# A nanobody against an Imm10 family immunity protein

The target is an Imm10 family immunity protein from an unclassified Streptomyces.

Target sequence: MSESRQWEVRTVTSSPNVPDDCFVVGISEDTEGSERYFIFQSRLSAPSAQARRLEMDSYCTVTESGDVNYGGLENVVITPASITLYFNEEAVEELSLSGRRVTLGLAPEVDVPLLVSGLRKVLFYGNAEKHPRFHDPFEEG

Starting nanobody, numbered sequentially along the chain: QLQLVESGGGLVQAGGSMRLSCAASRNIRGFVVGWHRQAPGKQRELVAKILLIDTYYADSVKGRFTISRDNTKNTVYLQMNSLKVEDTAVYYCAARLYFFEGDYWGQGTQVTVSS

Backbone model:
């Protein structure tokens, strides 16, 4: 029943970039981007009409391979020690993932509150049909 | 890591058109990619950039230049129309992935517009 972890997150960033109208949340194995990572990006401003027509009106996910997917998370589950990402079939194909469930460890130095707040902002951008279910260690059941 | 190679530069008469290409060694779909230029004796300036579907153009080229991307070829283009002598410069491609620091730059390609 235990989940196997693919790799360990050691670096988390959550920040706006106002000049480029984007908000970025990254989780990475290292600080330089030479290993594995997931980057979640959204605009700061609302989606344009063109973005809506192209179905690019949600956050997107970028991996170390340079692949991009829009709105492909179905569920996100965060514990103090792990993050599990549940992707739909389109995202698995587009991001070249090995499966729909990706479980990553969170190193002890990771700022979990920062990660939770960042993900809740970026993943809930734009098209509500693409918003994942979200569970974090601060929720009460 | 990431290599960028510009091509398509050369000599063109004023009023003419030219397309520059920036070929990337790998997939750059999530990168901010930009064209910059440096005329003799001047500072390098941003000409155009693209992030996903969003584009930006310097005022001096707006309406004449178009940045675009072909993700199947890992290539970003700069279509330059109605060229002016003032557009003469070395044109550089640059790419950046936010979360990480540092830009990747190409070697540049010379564009010369003759009157």
């Amino acid at each position: 029943m235990s989940e196997s972890r693919q790799w360990e997150v050691r670096t988390v960033t959550s920040s706006p970039n106002v000049p480029d109208d984007c908000f970025v949340v990254g989780i990475s194995e290292d600080t330089e981007g030479s290993e594995r990572y997931f980057i979640f990006q959204s605009r700061l401003s609302a989606p344009s009409a063109q973005a809506r027509r192209l179905e690019m009106d949600s956050y997107c996910t970028v991996t170390e391979s340079g692949d991009v997917n829009y709105g492909g998370l179905e569920n996100v589950v965060i514990t103090p020690a792990s993050i599990t990402l549940y992707f739909n079939e389109e995202a698995v194909e587009e991001l070249s993932l090995s499966g729909r469930r990706v479980t990553l460890g969170l190193a002890p130095e990771v700022d979990v509150p920062l990660l939770v707040s960042g993900l809740r902002k970026v993943l809930f951008y734009g098209n509500a049909e693409k918003h994942p279910r979200f569970h974090d260690p601060f929720e009460e059941g | 890591q990431l290599q960028l190679v510009e091509s398509g530069g050369g000599l063109v008469q004023a009023g003419g058109s030219m397309r520059l290409s920036c070929a990337a060694s790998r997939n750059i779909r999530g990168f901010v990619v930009g064209w910059h230029r440096q005329a003799p004796g001047k500072q390098r300036e941003l000409v155009a950039k693209i992030l996903l579907i969003d584009t930006y153009y310097a005022d001096s080229v707006k309406g004449r230049f178009t940045i675009s991307r072909d993700n199947t070829k890992n290539t970003v283009y700069l279509q330059m129309n109605s060229l002016k002598v003032e557009d003469t410069a070395v044109y550089y491609c640059a790419a950046r992935l936010y979360f990480f620091e540092g830009d990747y730059w190409g070697q540049g390609t010379q564009v010369t517009v003759s009157s």

All structures and effects on binding described here are computed predictions, not measurements.

## CDR1 and CDR2

What happens when binder Gly30 changes to Ala and Leu52 to Lys?

Prediction: The variant ranks worse than the start. Originally, Gly30 grazes target Gln41, Val62, Gly66 and Val68, while Leu52 rests against target Cys60. The variant cannot be placed reliably, so its contacts are unknown, and neither change can be blamed alone.

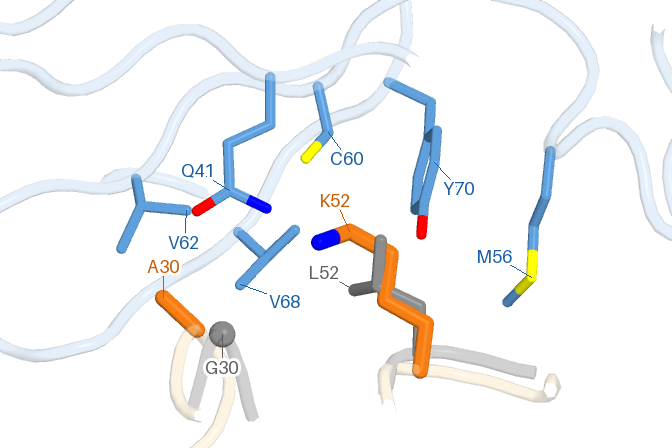
Gly30 to Ala and Leu52 to Lys, with old side chains gray, new ones orange and target residues, including Cys60, Val62 and Val68, blue. These views use one predicted model apiece and draw its polar contacts as dashes; the text counts only contacts that most of the models share.

How does changing only Leu52 to Met compare?

Prediction: It ranks about the same, so the start remains the current lead. Methionine only brushes target Cys60 and its surroundings, but staying hydrophobic may be enough here.

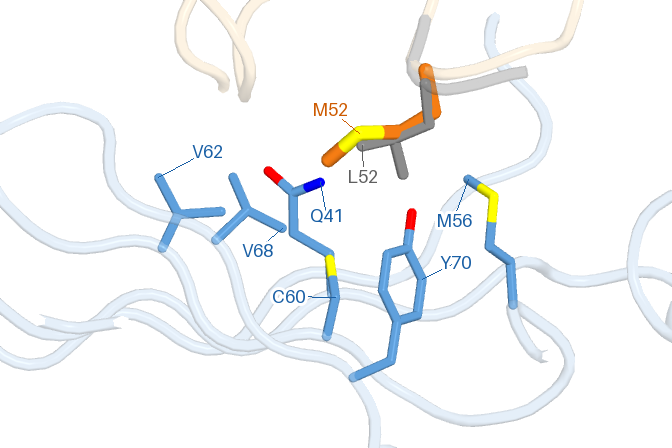
Leu52 to Met, with target Met56, Cys60 and Val68.

What does Leu51 to Tyr do in CDR2?

Prediction: Binding is predicted to stay much the same. Packing moves from target Cys22 to Gln41, which also hydrogen-bonds with the tyrosine, while binder Phe99 loses target Thr11. These gains and losses may cancel.

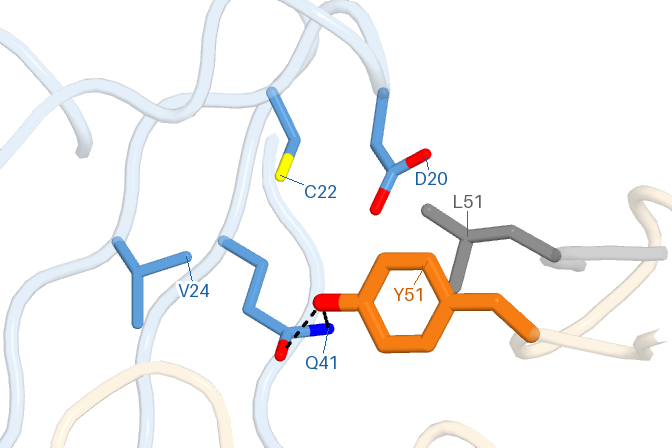
Leu51 to Tyr, with target Cys22 and Gln41.

How does Lys49 to Leu fare together with Leu52 to Phe?

Prediction: The pair is predicted to impair binding. Leucine cannot keep Lys49's salt bridge to target Asp20, and phenylalanine adds bulk where Leu52 meets target Cys60. Either could matter, but no dependable bound structure emerges.

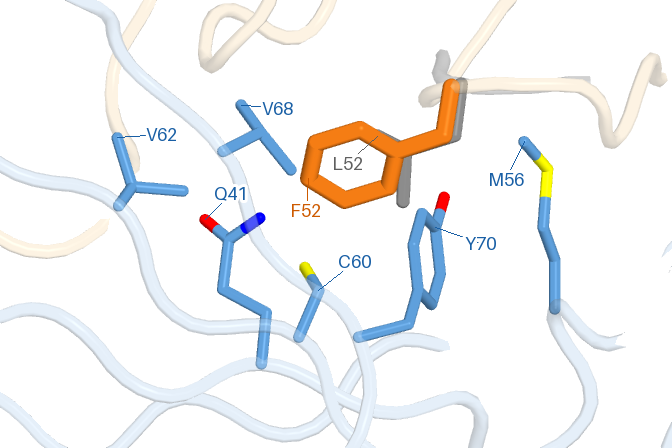
Leu52 to Phe, with target Cys60, Val62 and Tyr70.

## CDR3 and position 29 of CDR1

Does Leu97 to Ile, in CDR3, alter the ranking?

Prediction: The ranking is essentially unchanged. Leucine lies against target Tyr37 and Ile39, whereas isoleucine keeps only Ile39, suggesting some latitude in hydrophobic shape.

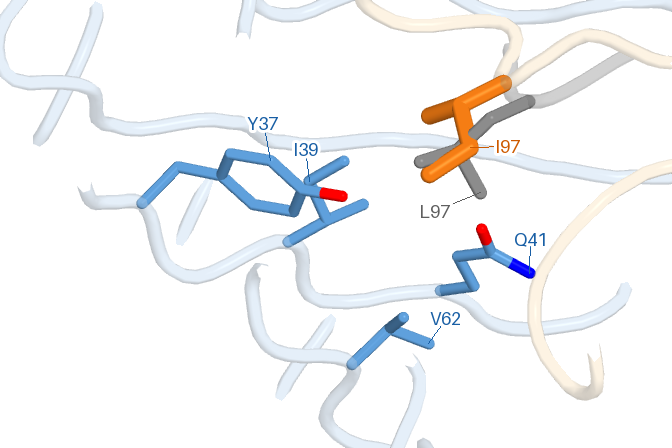
Leu97 to Ile, with target Tyr37 and Ile39.

What follows from Arg29 to Ile in CDR1?

Prediction: This change is predicted to weaken binding. Arginine leans on target Val68, while the variant's placement is uncertain. A long, flexible side chain with a polar tip may suit this site better than a branched hydrophobic one.

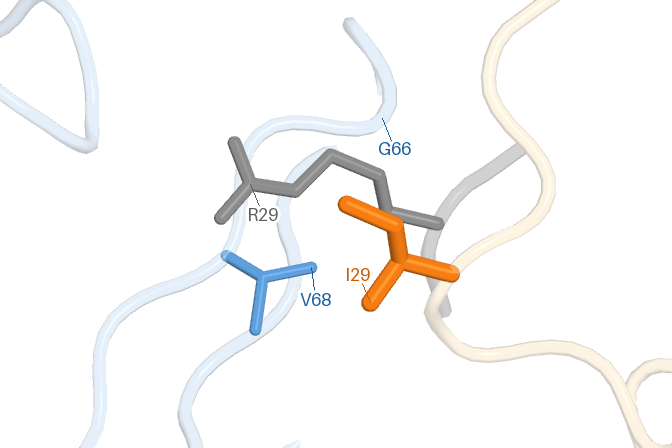
Arg29 to Ile, with target Gly66 and Val68.

What if Leu97 to Val accompanies Phe99 to Leu?

Prediction: The variant ranks level with the current lead. Valine only skims target Tyr37 and Ile39. At position 99, leucine keeps target Thr13, Gly26 and Ile39, loses Thr11, Ile27 and Ser28, and adds Tyr37. A new hydrogen bond from binder Asn27 to the target's Ser65 backbone may help offset the smaller side chains.

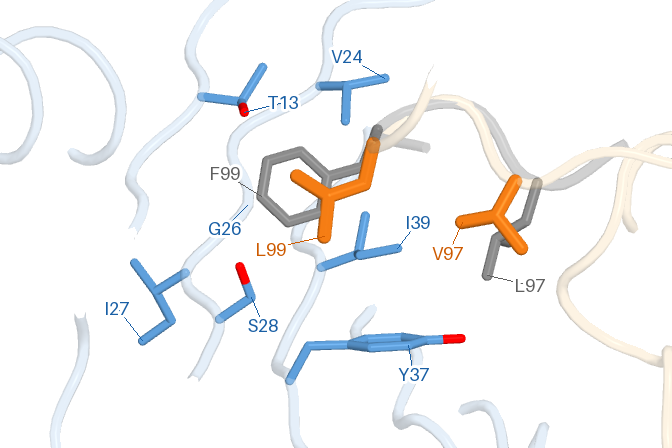
Leu97 to Val and Phe99 to Leu, with target Thr13, Tyr37 and Ile39.

Where does Tyr98 to Pro rank?

Prediction: It ranks about the same, and the start is still the current lead. Tyrosine contacts target Asn17, Asp20 and Cys22, hydrogen-bonding to Asp20; proline sits against Cys22 and Val24. New hydrogen bonds to the target backbone, from binder Asn27 to Ser65 and binder Lys49 to Pro19, may compensate.

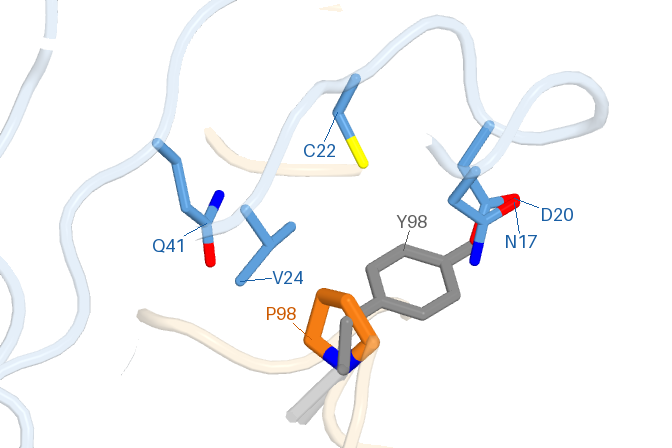
Tyr98 to Pro, with target Asp20, Cys22 and Val24.

What is the effect of combining Arg29 to Lys with Tyr98 to Asn?

Prediction: The pair is predicted to improve binding, and this variant becomes the current lead. Lysine retains the contact with target Val68. Asparagine trades tyrosine's contacts for a hydrogen bond to target Asn17, and binder Lys49 gains one to the target's Pro19 backbone. A compact amide may suit this polar patch, though neither change is tested alone.

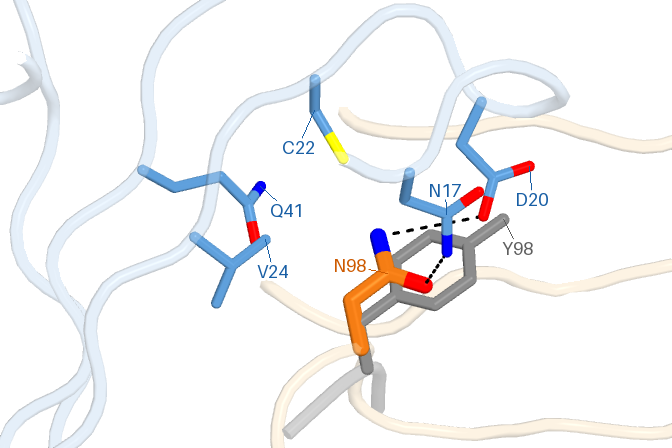
Tyr98 to Asn, with target Asn17, Asp20 and Cys22.

Does Asp103 to Glu, in CDR3, make a difference?

Prediction: It ranks better and is carried forward with Lys29 and Asn98. Neither acidic side chain touches the target steadily, so the contacts do not explain the gain.

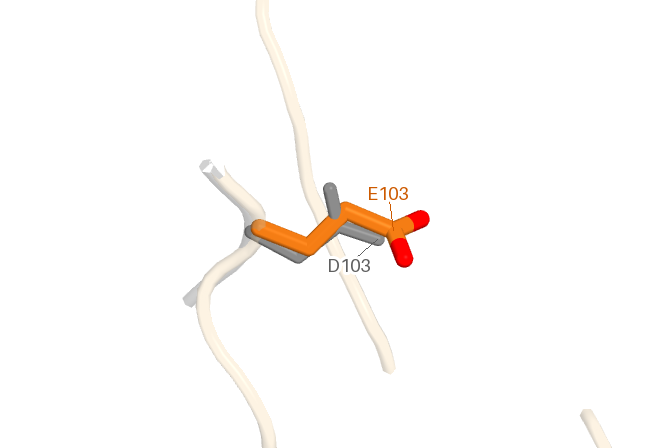
Asp103 to Glu, with no target residue near enough to be drawn.

## Around target Arg43 and Tyr37

How does the current lead respond to Asp54 to Thr plus Leu97 to His?

Prediction: The variant ranks worse. In CDR2, the salt bridge to target Arg43 disappears, and in CDR3 the more polar histidine loses target Ile39 and hardly reaches Tyr37. Contacts also shift at binder Ile53, Asn98 and Phe99. Lost charge pairing, poorer hydrophobic packing or both could be responsible.

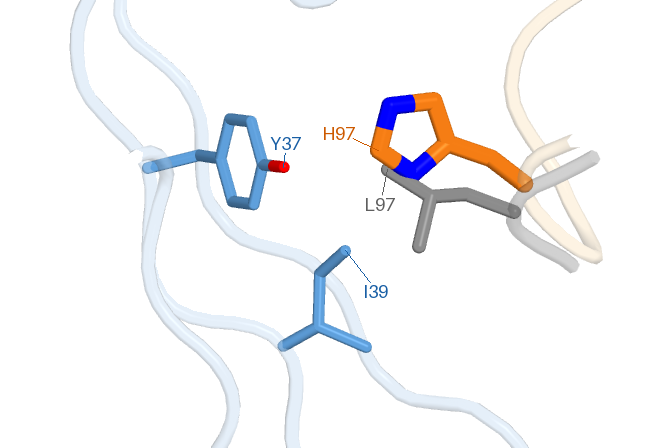
Leu97 to His, with target Tyr37 and Ile39.

What comes of Phe100 to Trp in CDR3?

Prediction: It is predicted to weaken binding greatly. Phenylalanine nestles against target Ser28, Thr31, Glu32, Gly33 and Tyr37. Tryptophan keeps all but Thr31, and binder Asn27 loses a hydrogen bond to target Asp67. The larger ring may fit this loop poorly, although these modest losses do not fully explain the drop.

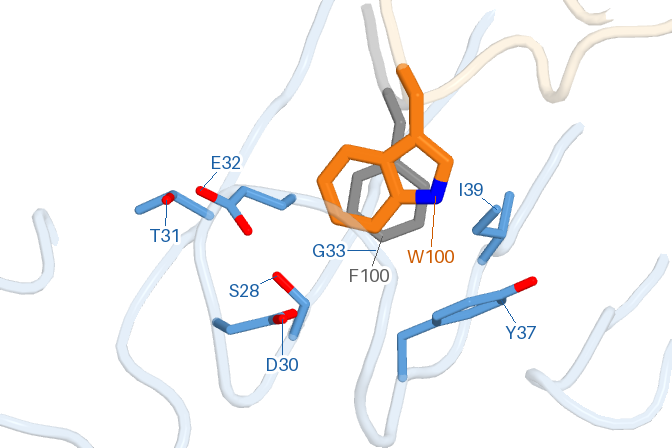
Phe100 to Trp, with target Ser28, Thr31, Glu32 and Tyr37.

## Around target Val68 and Asp20

How does Gly30 to Tyr fare in CDR1?

Prediction: It ranks far worse. Glycine lies just within reach of target Val62, Gly66 and Val68, and the tyrosine variant has no trustworthy placement. As the variant containing Ala30 also ranks worse, this position may lack room for a side chain or need glycine's backbone flexibility.

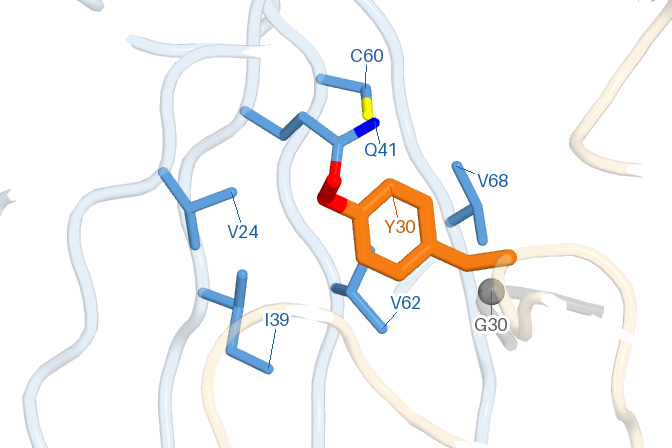
Gly30 to Tyr, with target Gln41, Val62 and Val68.

What does Asn98 to Lys do?

Prediction: The change is predicted to impair binding severely. In the current lead, Asn98 hydrogen-bonds to target Asn17 and Asp20 and touches Cys22. Lysine merely rests against Asn17, forming no salt bridge with Asp20. New packing by binder Val32 on target Asp20 and binder Leu51 on target Cys22 apparently cannot replace those hydrogen bonds.

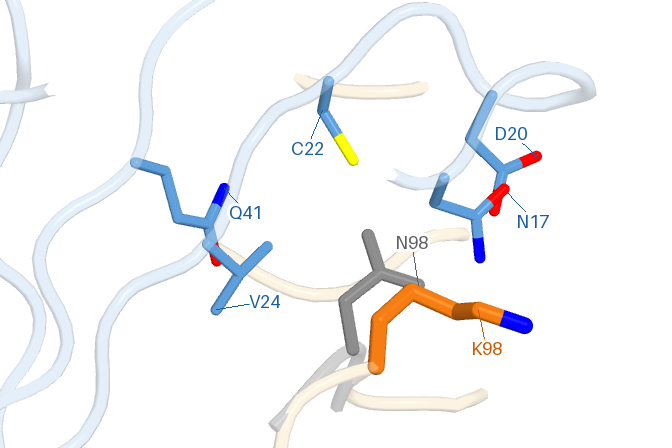
Asn98 to Lys, with target Asn17, Asp20 and Cys22.

And what about Asn98 to Pro?

Prediction: This variant ranks worse. Proline keeps target Cys22 but loses the hydrogen bonds, while binder Phe99 gains target Val24. Proline matches tyrosine in the starting design yet trails asparagine here, which suggests that the amide's bonds are useful.

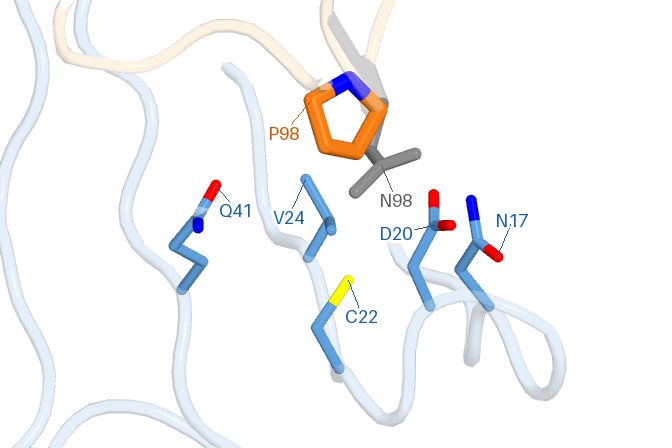
Asn98 to Pro, with target Asn17, Cys22 and Val24.

How does Arg96 to Tyr, in CDR3, compare?

Prediction: Predicted binding hardly shifts, and Arg96 stays. The salt bridge to target Asp20 becomes a hydrogen bond, and binder Leu51 gains contact with target Cys22. A neutral donor may suffice, perhaps because binder Lys49 also pairs with that aspartate.

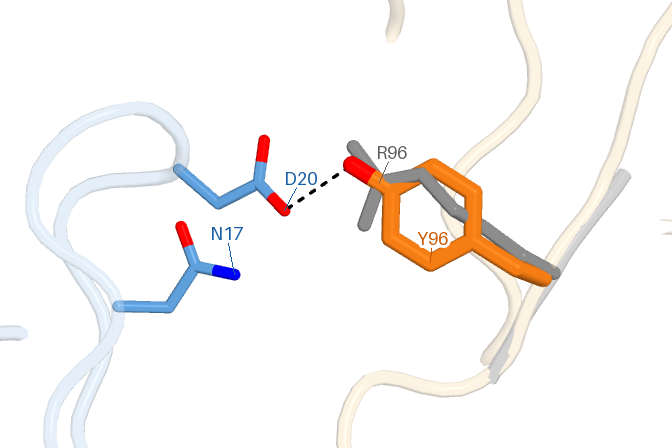
Arg96 to Tyr, with target Asn17 and Asp20.

What happens with Lys29 to Glu in CDR1?

Prediction: It is predicted to strengthen binding, giving a new current lead. Both side chains lie against target Val68, so the contacts leave the gain unexplained. Glutamate reverses the charge but, like arginine and lysine, offers a flexible stem and a polar tip.

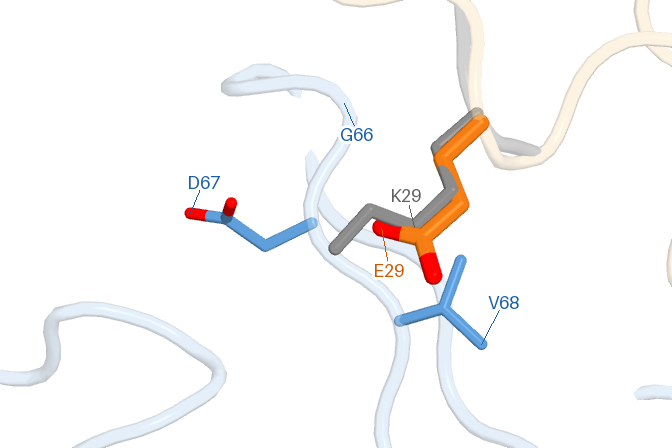
Lys29 to Glu, with target Gly66, Asp67 and Val68.

## The whole interface

The best design of the series carries Arg29 to Glu, Tyr98 to Asn and Asp103 to Glu. It ranks far better than the start, and its interface is modelled with confidence.

Final sequence: QLQLVESGGGLVQAGGSMRLSCAASRNIEGFVVGWHRQAPGKQRELVAKILLIDTYYADSVKGRFTISRDNTKNTVYLQMNSLKVEDTAVYYCAARLNFFEGEYWGQGTQVTVSS

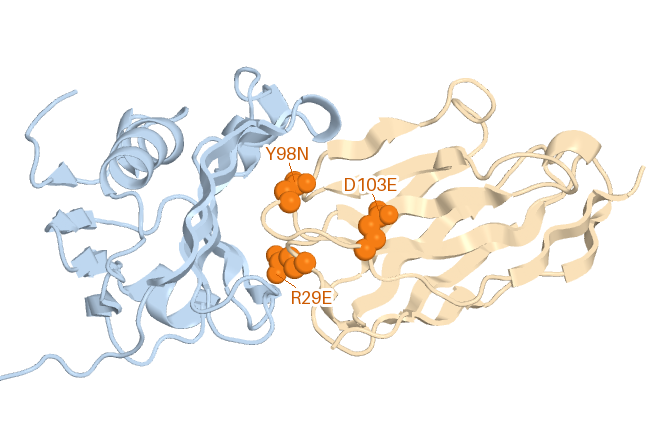
The final complex, with the target pale blue, the binder pale orange and side chains that differ from the start as orange spheres.

The predictions favor a hydrophobic CDR3 surface, with Leu97, Phe99 and Phe100 covering the target around Ser28, Tyr37 and Ile39. Positions 97 and 99 tolerate the aliphatic replacements tried, whereas position 100 strongly prefers phenylalanine to tryptophan. In CDR2, Leu52 and Ile53 add hydrophobic contact, the former now with target Val68 and the latter with target Ala51 and Met56.

Around these, the predictions favor matched polar partners: binder Asn98 for target Asn17 and Asp20, binder Lys49 and a hydrogen-bond donor at 96 for target Asp20, and binder Asp54 for target Arg43. In CDR1, Arg26 and Asn27 hydrogen-bond to the target backbone, though neither is varied. Glutamate is preferred at binder positions 29 and 103, for unclear reasons.

Changes to avoid in the binder are isoleucine at 29, bulk at 30, lysine or proline in place of Asn98, and tryptophan at 100. Removing the salt bridges at 49 or 54, or introducing Lys52, Phe52 or His97, also looks unfavorable, although that evidence comes only from paired changes.